A nanobody against a MmcQ/YjbR family DNA-binding protein

The starting design is a nanobody that rests all three of its binding loops, CDR1, CDR2 and CDR3, on a MmcQ/YjbR family DNA-binding protein from Pseudomonadota. All structures and outcomes here are computed, not measured, and come from assessing the interface of each predicted complex.

Target sequence: MAATFDSWDDVVAFACALPDVEMLSFYGTPCPKLGGKTLASPGREPGSFAVMCKPDEKEILLETDPDTFWQTPHYEGWHALLVRFGSDDPDRVADVIRRAWWDRAKKGQRQAFGDRP

Starting design: QLQLQESGPGLVKPSETLSLTCTVSGGSVSEFGYALGWIRQPPGKGLEWIGHITDSGSTKYNPSLENRVTISVDTSKNQFSLKLSSVTAADTAVYYCARQETIGPDFERLEFDYRGQGTLVTVSS

Co-folded model of the target and the binder:
């Protein structure tokens, strides 16, 4: 039972299995959202998707797995991270998506979920 | 529902500092995944991005203004602010505070999900 992230459809399937996530339009593109707040998008970079990510955690991901996690200069200082499809460590990608969910969740949603992933 | 409201003096003398505050209601200035910014529209002209700040404190300013601009956040009052120093008549504009998700398009492209009603600031000698 291993999640894989080889395409945007895989990202959508995983994100929509998280509690209360809906596919809603984000500047004309359907994206997984929690309470109207976007978790991930297909982005502008082929072969990758964008995901909400806190800057201190983003820095660690960029340093420890640069084959998967990256950014353009545009994203420096932002709460977003690019993730290449086809990661050898899909559990880590899944955790990044779960954290994006948790960080955008309301207090009651977080309490029902448990500890931050 | 989220609301943004600009406040501050409508008249500023040349060489002084323009100072505006944006009060956020129905949401938090420190909410993860958002950037808060300022844009302006000089009379009869298009929108111009001034700068923005994320909830982590990262700032980015329009290069044409960056030596005169400070954007800051006051989480205790749920507000963020603009200071623009050494103003001239060219700084006369309607000023808007705005919000965008950080995963989305940039304030630099004038793309945002919420904008205040705007406040006119006139710089008059």
């Amino acid at each position: 039972m291993a999640a894989t992230f080889d395409s945007w459809d895989d990202v959508v399937a995983f994100a929509c299995a998280l509690p209360d996530v809906e596919m809603l339009s984000f500047y004309g593109t359907p994206c997984p959202k929690l309470g109207g707040k976007t978790l991930a998008s297909p982005g502008r970079e082929p072969g990758s998707f964008a995901v909400m990510c806190k800057p201190d955690e983003k820095e660690i991901l960029l340093e420890t797995d640069p084959d998967t996690f990256w950014q353009t200069p545009h994203y420096e200082g932002w709460h977003a991270l690019l993730v290449r499809f086809g990661s050898d460590d899909p559990d880590r990608v899944a955790d990044v998506i779960r954290r994006a969910w948790w960080d955008r969740a309301k207090k009651g949603q977080r309490q029902a979920f448990g500890d931050r992933p | 529902q989220l609301q943004l409201q600009e406040s501050g003096p409508g008249l500023v003398k040349p060489s002084e500092t323009l100072s505006l505050t944006c009060t956020v209601s129905g949401g938090s200035v420190s909410e993860f995944g958002y950037a808060l910014g300022w844009i302006r529209q000089p009379p009869g002209k298009g929108l111009e991005w001034i700068g923005h700040i994320t909830d982590s404190g990262s700032t980015k300013y329009n290069p044409s203004l960056e030596n005169r601009v400070t954007i800051s956040v006051d989480t205790s009052k749920n507000q963020f602010s603009l200071k623009l120093s050494s103003v001239t008549a060219a700084d006369t504009a309607v000023y808007y505070c705005a919000r965008q998700e950080t995963i989305g398009p940039d304030f630099e492209r004038l793309e945002f999900d919420y904008r205040g009603q705007g406040t006119l600031v006139t710089v008059s000698s």

Residues are numbered sequentially along each chain, not by an antibody scheme. In CDR1, Phe32 lies against target Met52, Cys53, Lys54, His79, Asp103 and Arg104, and binder Glu31 pairs with target Lys37. CDR2 runs along the target loop carrying Gly77, Trp78 and His79. In CDR3, Glu101 forms a salt bridge with target Arg104, while binder Ile103 sits on a largely nonpolar patch that includes target Phe26, Ala50, Val51 and Met52. Each trial mutates the best design so far, called the reference, and is judged against it.

Trial 1. Mutating phenylalanine 32 to glutamine in CDR1 gives a poorer predicted binder. The ring's broad contact and the backbone hydrogen bond to target Arg104 are lost, and glutamine only grazes target His79 and Arg104. A flexible, polar amide probably cannot cover this surface as a flat ring does.

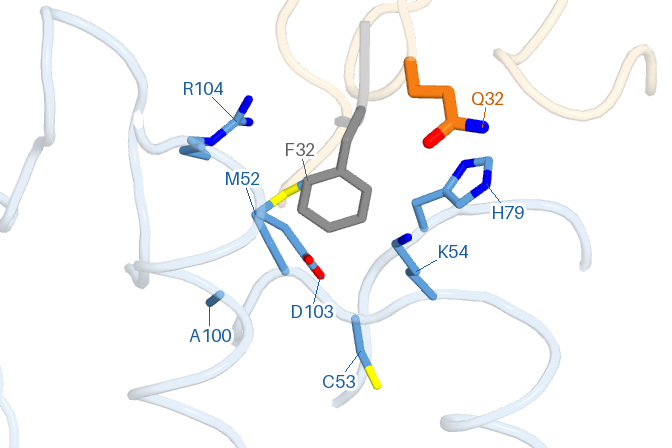
Phenylalanine 32 to glutamine near target Met52, His79 and Arg104, with the old side chain gray, the new one orange and target residues blue. Only one of the repeated predictions is pictured each time, with dashes for its possible hydrogen bonds; a bond that most other predictions lack is treated as absent in the text.

Trial 2. Changing glycine 33 to leucine in CDR1 brings a large predicted loss. Glycine lies just within reach of target Met52 and Arg104, whereas the leucine variant cannot be placed reliably on the target. There may be no room for a side chain, or the loop may need glycine's backbone freedom.

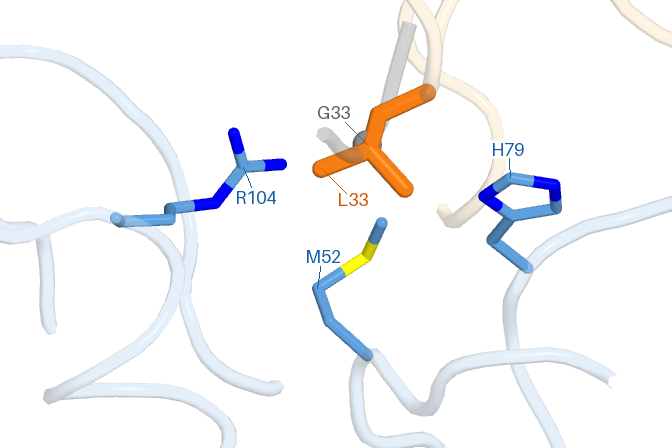
Glycine 33 to leucine, with target Met52, His79 and Arg104.

Trial 3. With tyrosine 34 to histidine, also in CDR1, predicted affinity decreases. Tyrosine leans on target Arg104, but the smaller histidine finds no lasting partner. Binder Phe32 also stops packing against that arginine, and CDR3 contacts shift, so tyrosine may help seat its neighbours.

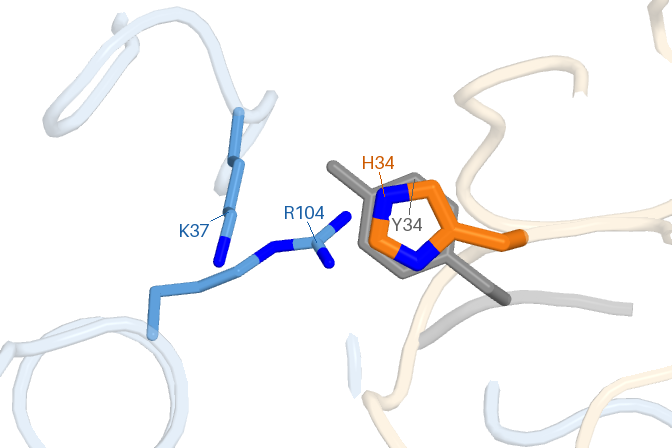
Tyrosine 34 to histidine, with target Lys37 and Arg104.

Trial 4. Mutating aspartate 106 to tyrosine in CDR3 is predicted to be tolerated, without a gain. Aspartate hydrogen-bonds to target His74, while tyrosine rests against target Arg104's distant counterpart, Arg44. Binder Phe32 loses its packing with target Arg104. The exchanges seem to cancel, and the starting design remains the reference.

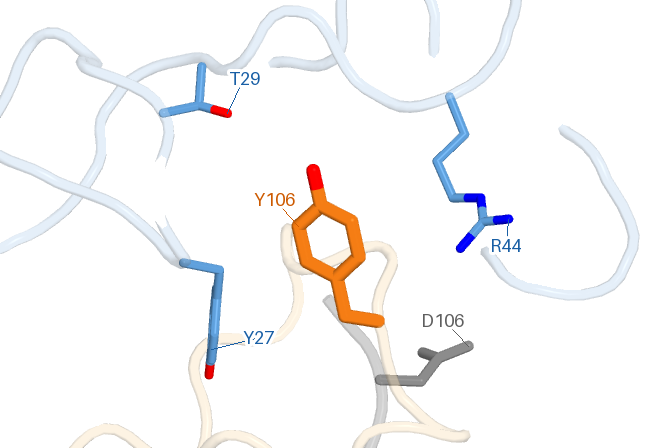
Aspartate 106 to tyrosine, with the old binder laid onto the new pose beside target Tyr27, Thr29 and Arg44.

Trial 5. Changing serine 58 to tyrosine in CDR2 gives a better predicted binder. Serine's hydrogen bond to the backbone of target Gly77 gives way to a ring lying across target Glu76 and Gly77. The added surface may outweigh that bond and some packing lost on target Trp78 and His79. This variant becomes the reference.

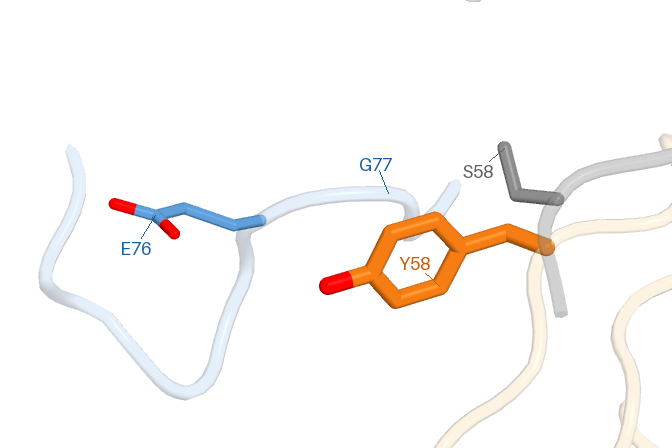
Serine 58 to tyrosine, with target Glu76 and Gly77.

Trial 6. With glutamate 111 to isoleucine in CDR3, predicted affinity is about unchanged. Both side chains touch target Tyr27, but only glutamate forms a salt bridge with target Arg44. A new hydrogen bond from binder Thr102 to the backbone of target His79 may compensate. Glutamate stays.

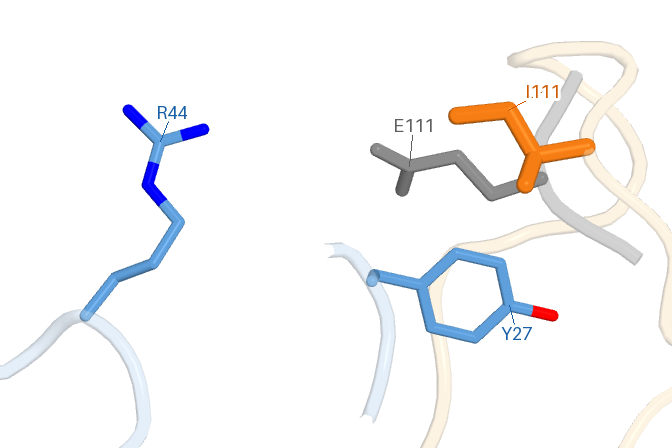
Glutamate 111 to isoleucine, with target Tyr27 and Arg44.

Trial 7. Mutating threonine 102 to isoleucine in CDR3 is predicted to be damaging. Isoleucine keeps threonine's contact with target Trp78 and adds target His79. However, binder Ser56 loses its hydrogen bond to that histidine, and binder Phe32 its packing on target Arg104. Replacing a hydroxyl with nonpolar bulk may unsettle these neighbours.

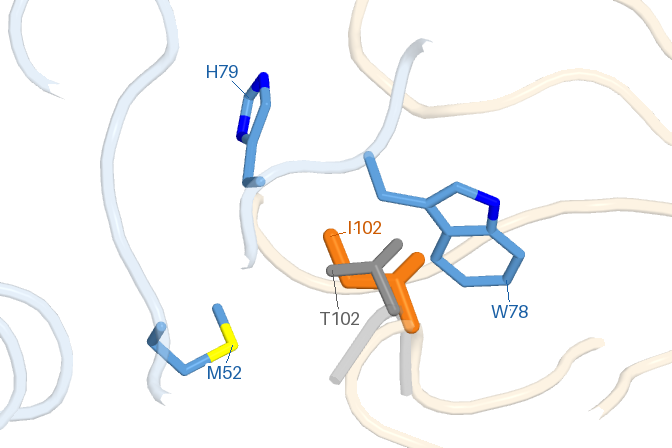
Threonine 102 to isoleucine, with target Met52, Trp78 and His79.

Trial 8. Changing aspartate 106 to serine in CDR3 brings a predicted gain. Serine gives up the hydrogen bond to target His74 but still touches target Trp78. Elsewhere, binder Gln100 gains a hydrogen bond to target Tyr27, and binder Thr102 one to the backbone of target His79. A small, neutral residue may let the loop settle in a way that bulky tyrosine does not. Ser106 joins Tyr58 in the reference.

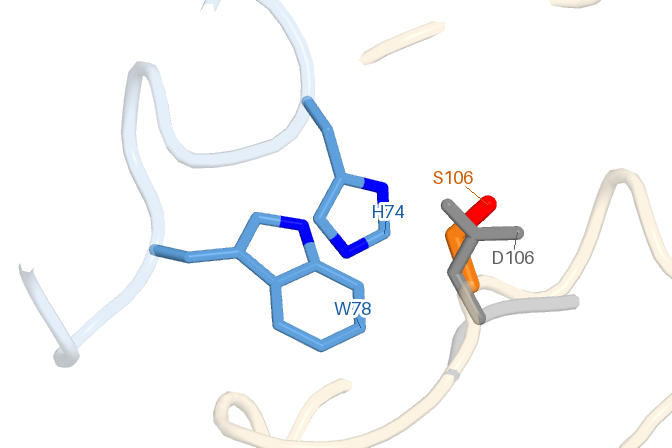
Aspartate 106 to serine, with target His74 and Trp78.

Trial 9. Mutating glutamine 100 to asparagine in CDR3 is predicted to be neutral. The amide, on a chain one carbon shorter, no longer hydrogen-bonds to target Tyr27. New contacts, including a backbone hydrogen bond from binder Ile103 to target Tyr75, may make up the difference. The reference keeps glutamine.

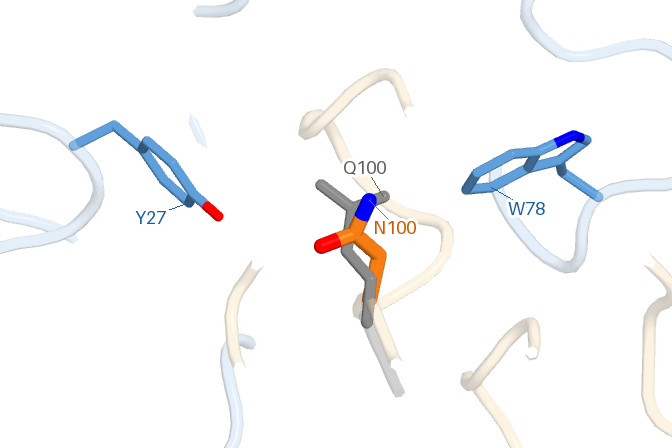
Glutamine 100 to asparagine, with target Tyr27 and Trp78.

Trial 10. With serine 56 to aspartate in CDR2, predicted affinity increases. Both residues hydrogen-bond to target His79, but aspartate also presses against it, and binder Ile103 now reaches target Ser41. A carboxylate is a good acceptor for a histidine NH, which plausibly contributes. Asp56 is carried forward.

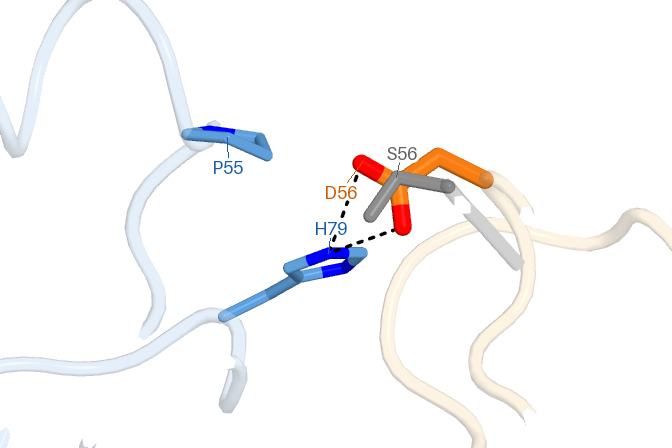
Serine 56 to aspartate, with target Pro55 and His79.

Trial 11. Changing histidine 52 to lysine in CDR2 yields a poorer predicted binder. Either residue contacts target Trp78, and the only contact lost is the hydrogen bond from binder Gln100 to target Tyr27. A compact ring may suit the tryptophan better than a long, charged chain, though the contacts do not settle this.

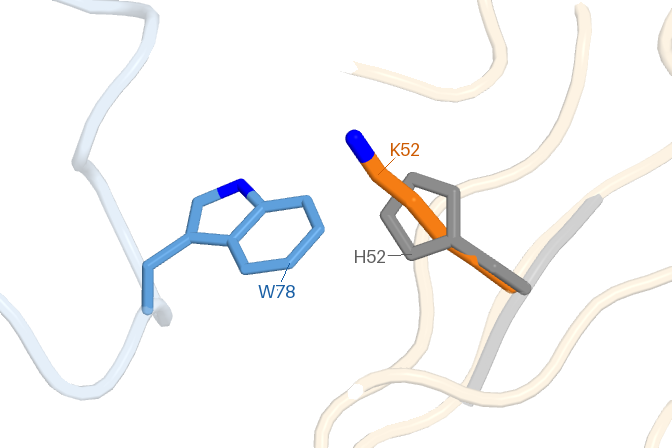
Histidine 52 to lysine, with target Trp78.

Trial 12. Mutating phenylalanine 112 to valine in CDR3 leaves predicted affinity essentially level. Both residues merely brush target Tyr27, so shrinking the side chain probably removes little from the interface. The reference is unchanged.

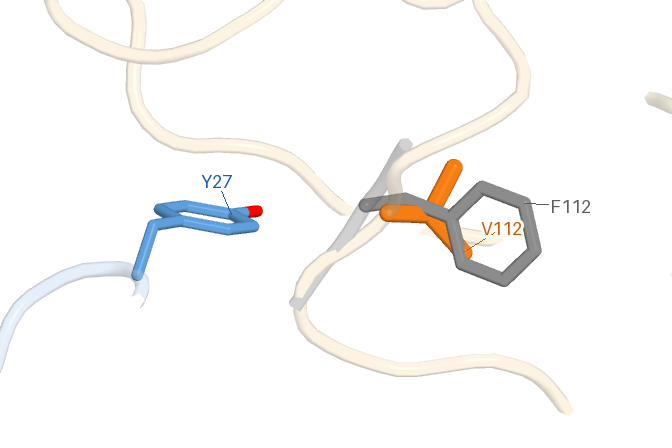
Phenylalanine 112 to valine, with target Tyr27.

Trial 13. With phenylalanine 32 to isoleucine in CDR1, predicted affinity decreases sharply. The backbone hydrogen bond to target Arg104 survives, but all of the ring's packing disappears. Together with the glutamine result, this suggests that the site needs the ring's size and shape, and that being nonpolar is not enough.

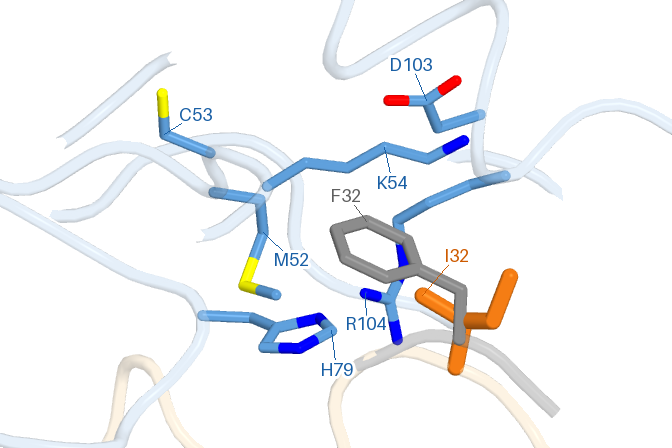
Phenylalanine 32 to isoleucine, with target Met52, Cys53, Lys54, His79, Asp103 and Arg104.

Trial 14. Changing alanine 35 to arginine in CDR1 is predicted to be severely damaging. Arginine still meets target Trp78, as binder Tyr58 and Lys60 now do too. Yet binder Thr102 loses its hold on target His79, and binder Gln100 its bond to target Tyr27. The long, charged side chain probably crowds CDR3 where a methyl group fits easily.

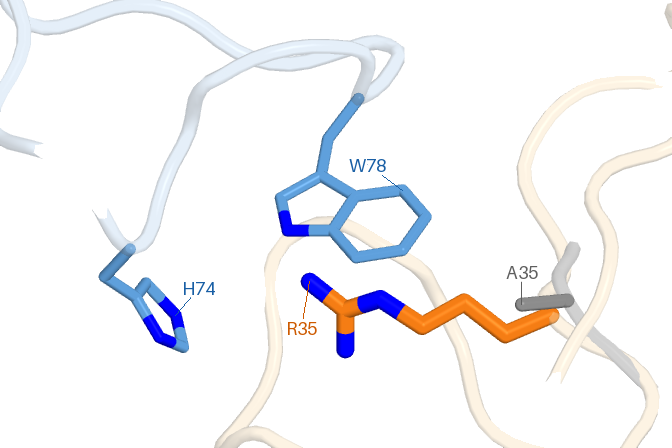
Alanine 35 to arginine, with target His74 and Trp78.

Trial 15. Mutating tyrosine 58 to serine in CDR2 is predicted to be advantageous. The ring's contacts with target Glu76 and Gly77 vanish and serine makes no stable replacement, so the contacts do not explain the gain. This reverses trial 5, but the binder now carries Asp56 and Ser106, suggesting that the preference here depends on the surrounding sequence. The variant becomes the reference.

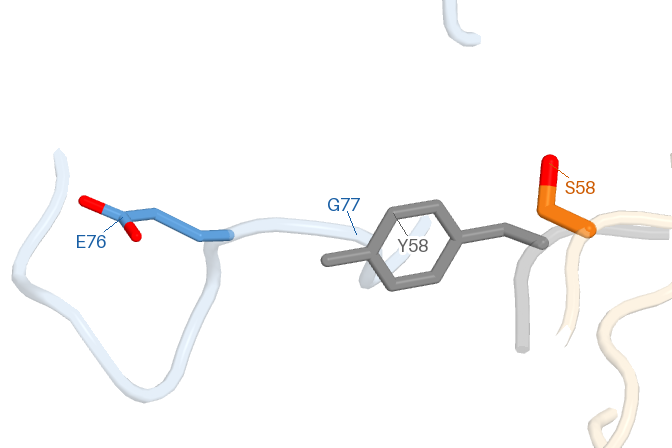
Tyrosine 58 to serine, with target Glu76 and Gly77.

Trial 16. Changing serine 106 to glycine in CDR3 gives neither a clear predicted gain nor a loss. Both residues only skim target His74 and Trp78. Binder Gln100 loses its bond to target Tyr27, perhaps offset by new packing from binder Phe107 and Glu111. The hydroxyl appears dispensable, but serine stays.

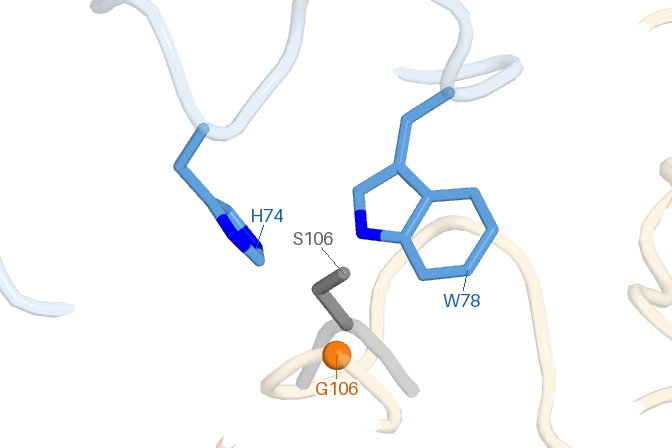
Serine 106 to glycine, with target His74 and Trp78.

Trial 17. Mutating glycine 33 to methionine in CDR1 gives a far poorer predicted binder. Glycine sits lightly beside target Met52 and Arg104, and with methionine no dependable binding arrangement emerges. Since this flexible chain fares as badly as branched leucine, tight space or backbone geometry again seems the likely cause.

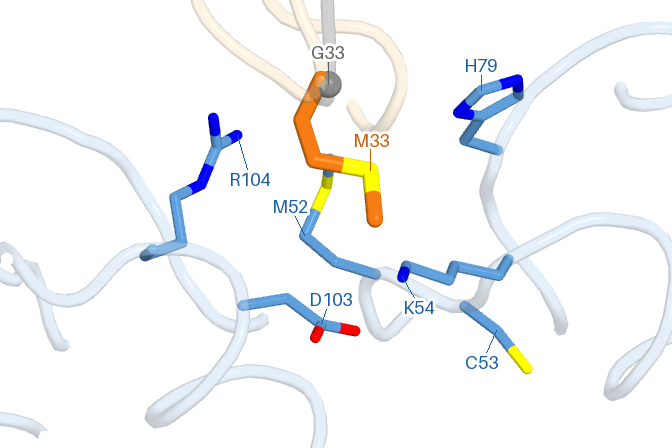
Glycine 33 to methionine, with target Met52, His79 and Arg104.

The best design overall is the one from trial 15, a far better predicted binder than the start, with a confidently modelled interface. It differs from the start by two mutations, serine 56 to aspartate and aspartate 106 to serine.

Final design: QLQLQESGPGLVKPSETLSLTCTVSGGSVSEFGYALGWIRQPPGKGLEWIGHITDDGSTKYNPSLENRVTISVDTSKNQFSLKLSSVTAADTAVYYCARQETIGPSFERLEFDYRGQGTLVTVSS

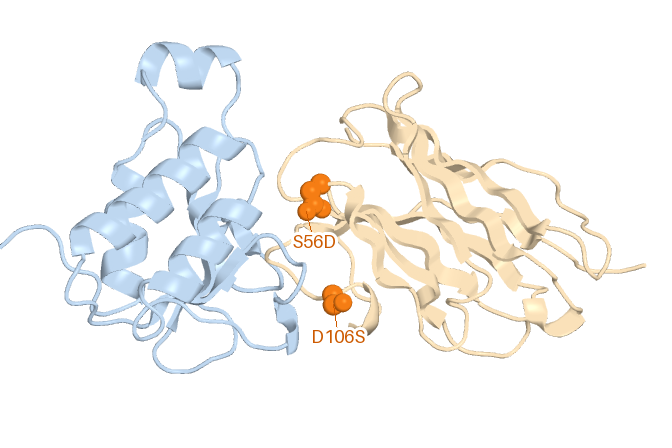
The final complex, with the target pale blue, the binder pale orange and the side chains that differ from the start as orange spheres.

For this target, the predictions favor a CDR1 with phenylalanine at binder position 32, glycine at 33, tyrosine over histidine at 34 and a small alanine at 35. Around target Trp78 and His79, they favor histidine at binder position 52, aspartate at 56 and threonine at 102. Binder Glu31 and Glu101 supply salt bridges and Ile103 covers the nonpolar patch, although no trial tests these three. Binder position 106 does best small and uncharged, position 58 depends on context, and 100, 111 and 112 tolerate the substitutions tried. Above all, the predictions argue against removing the ring at 32 or adding bulk at 33 or 35, and less strongly against lysine at 52 or isoleucine at 102.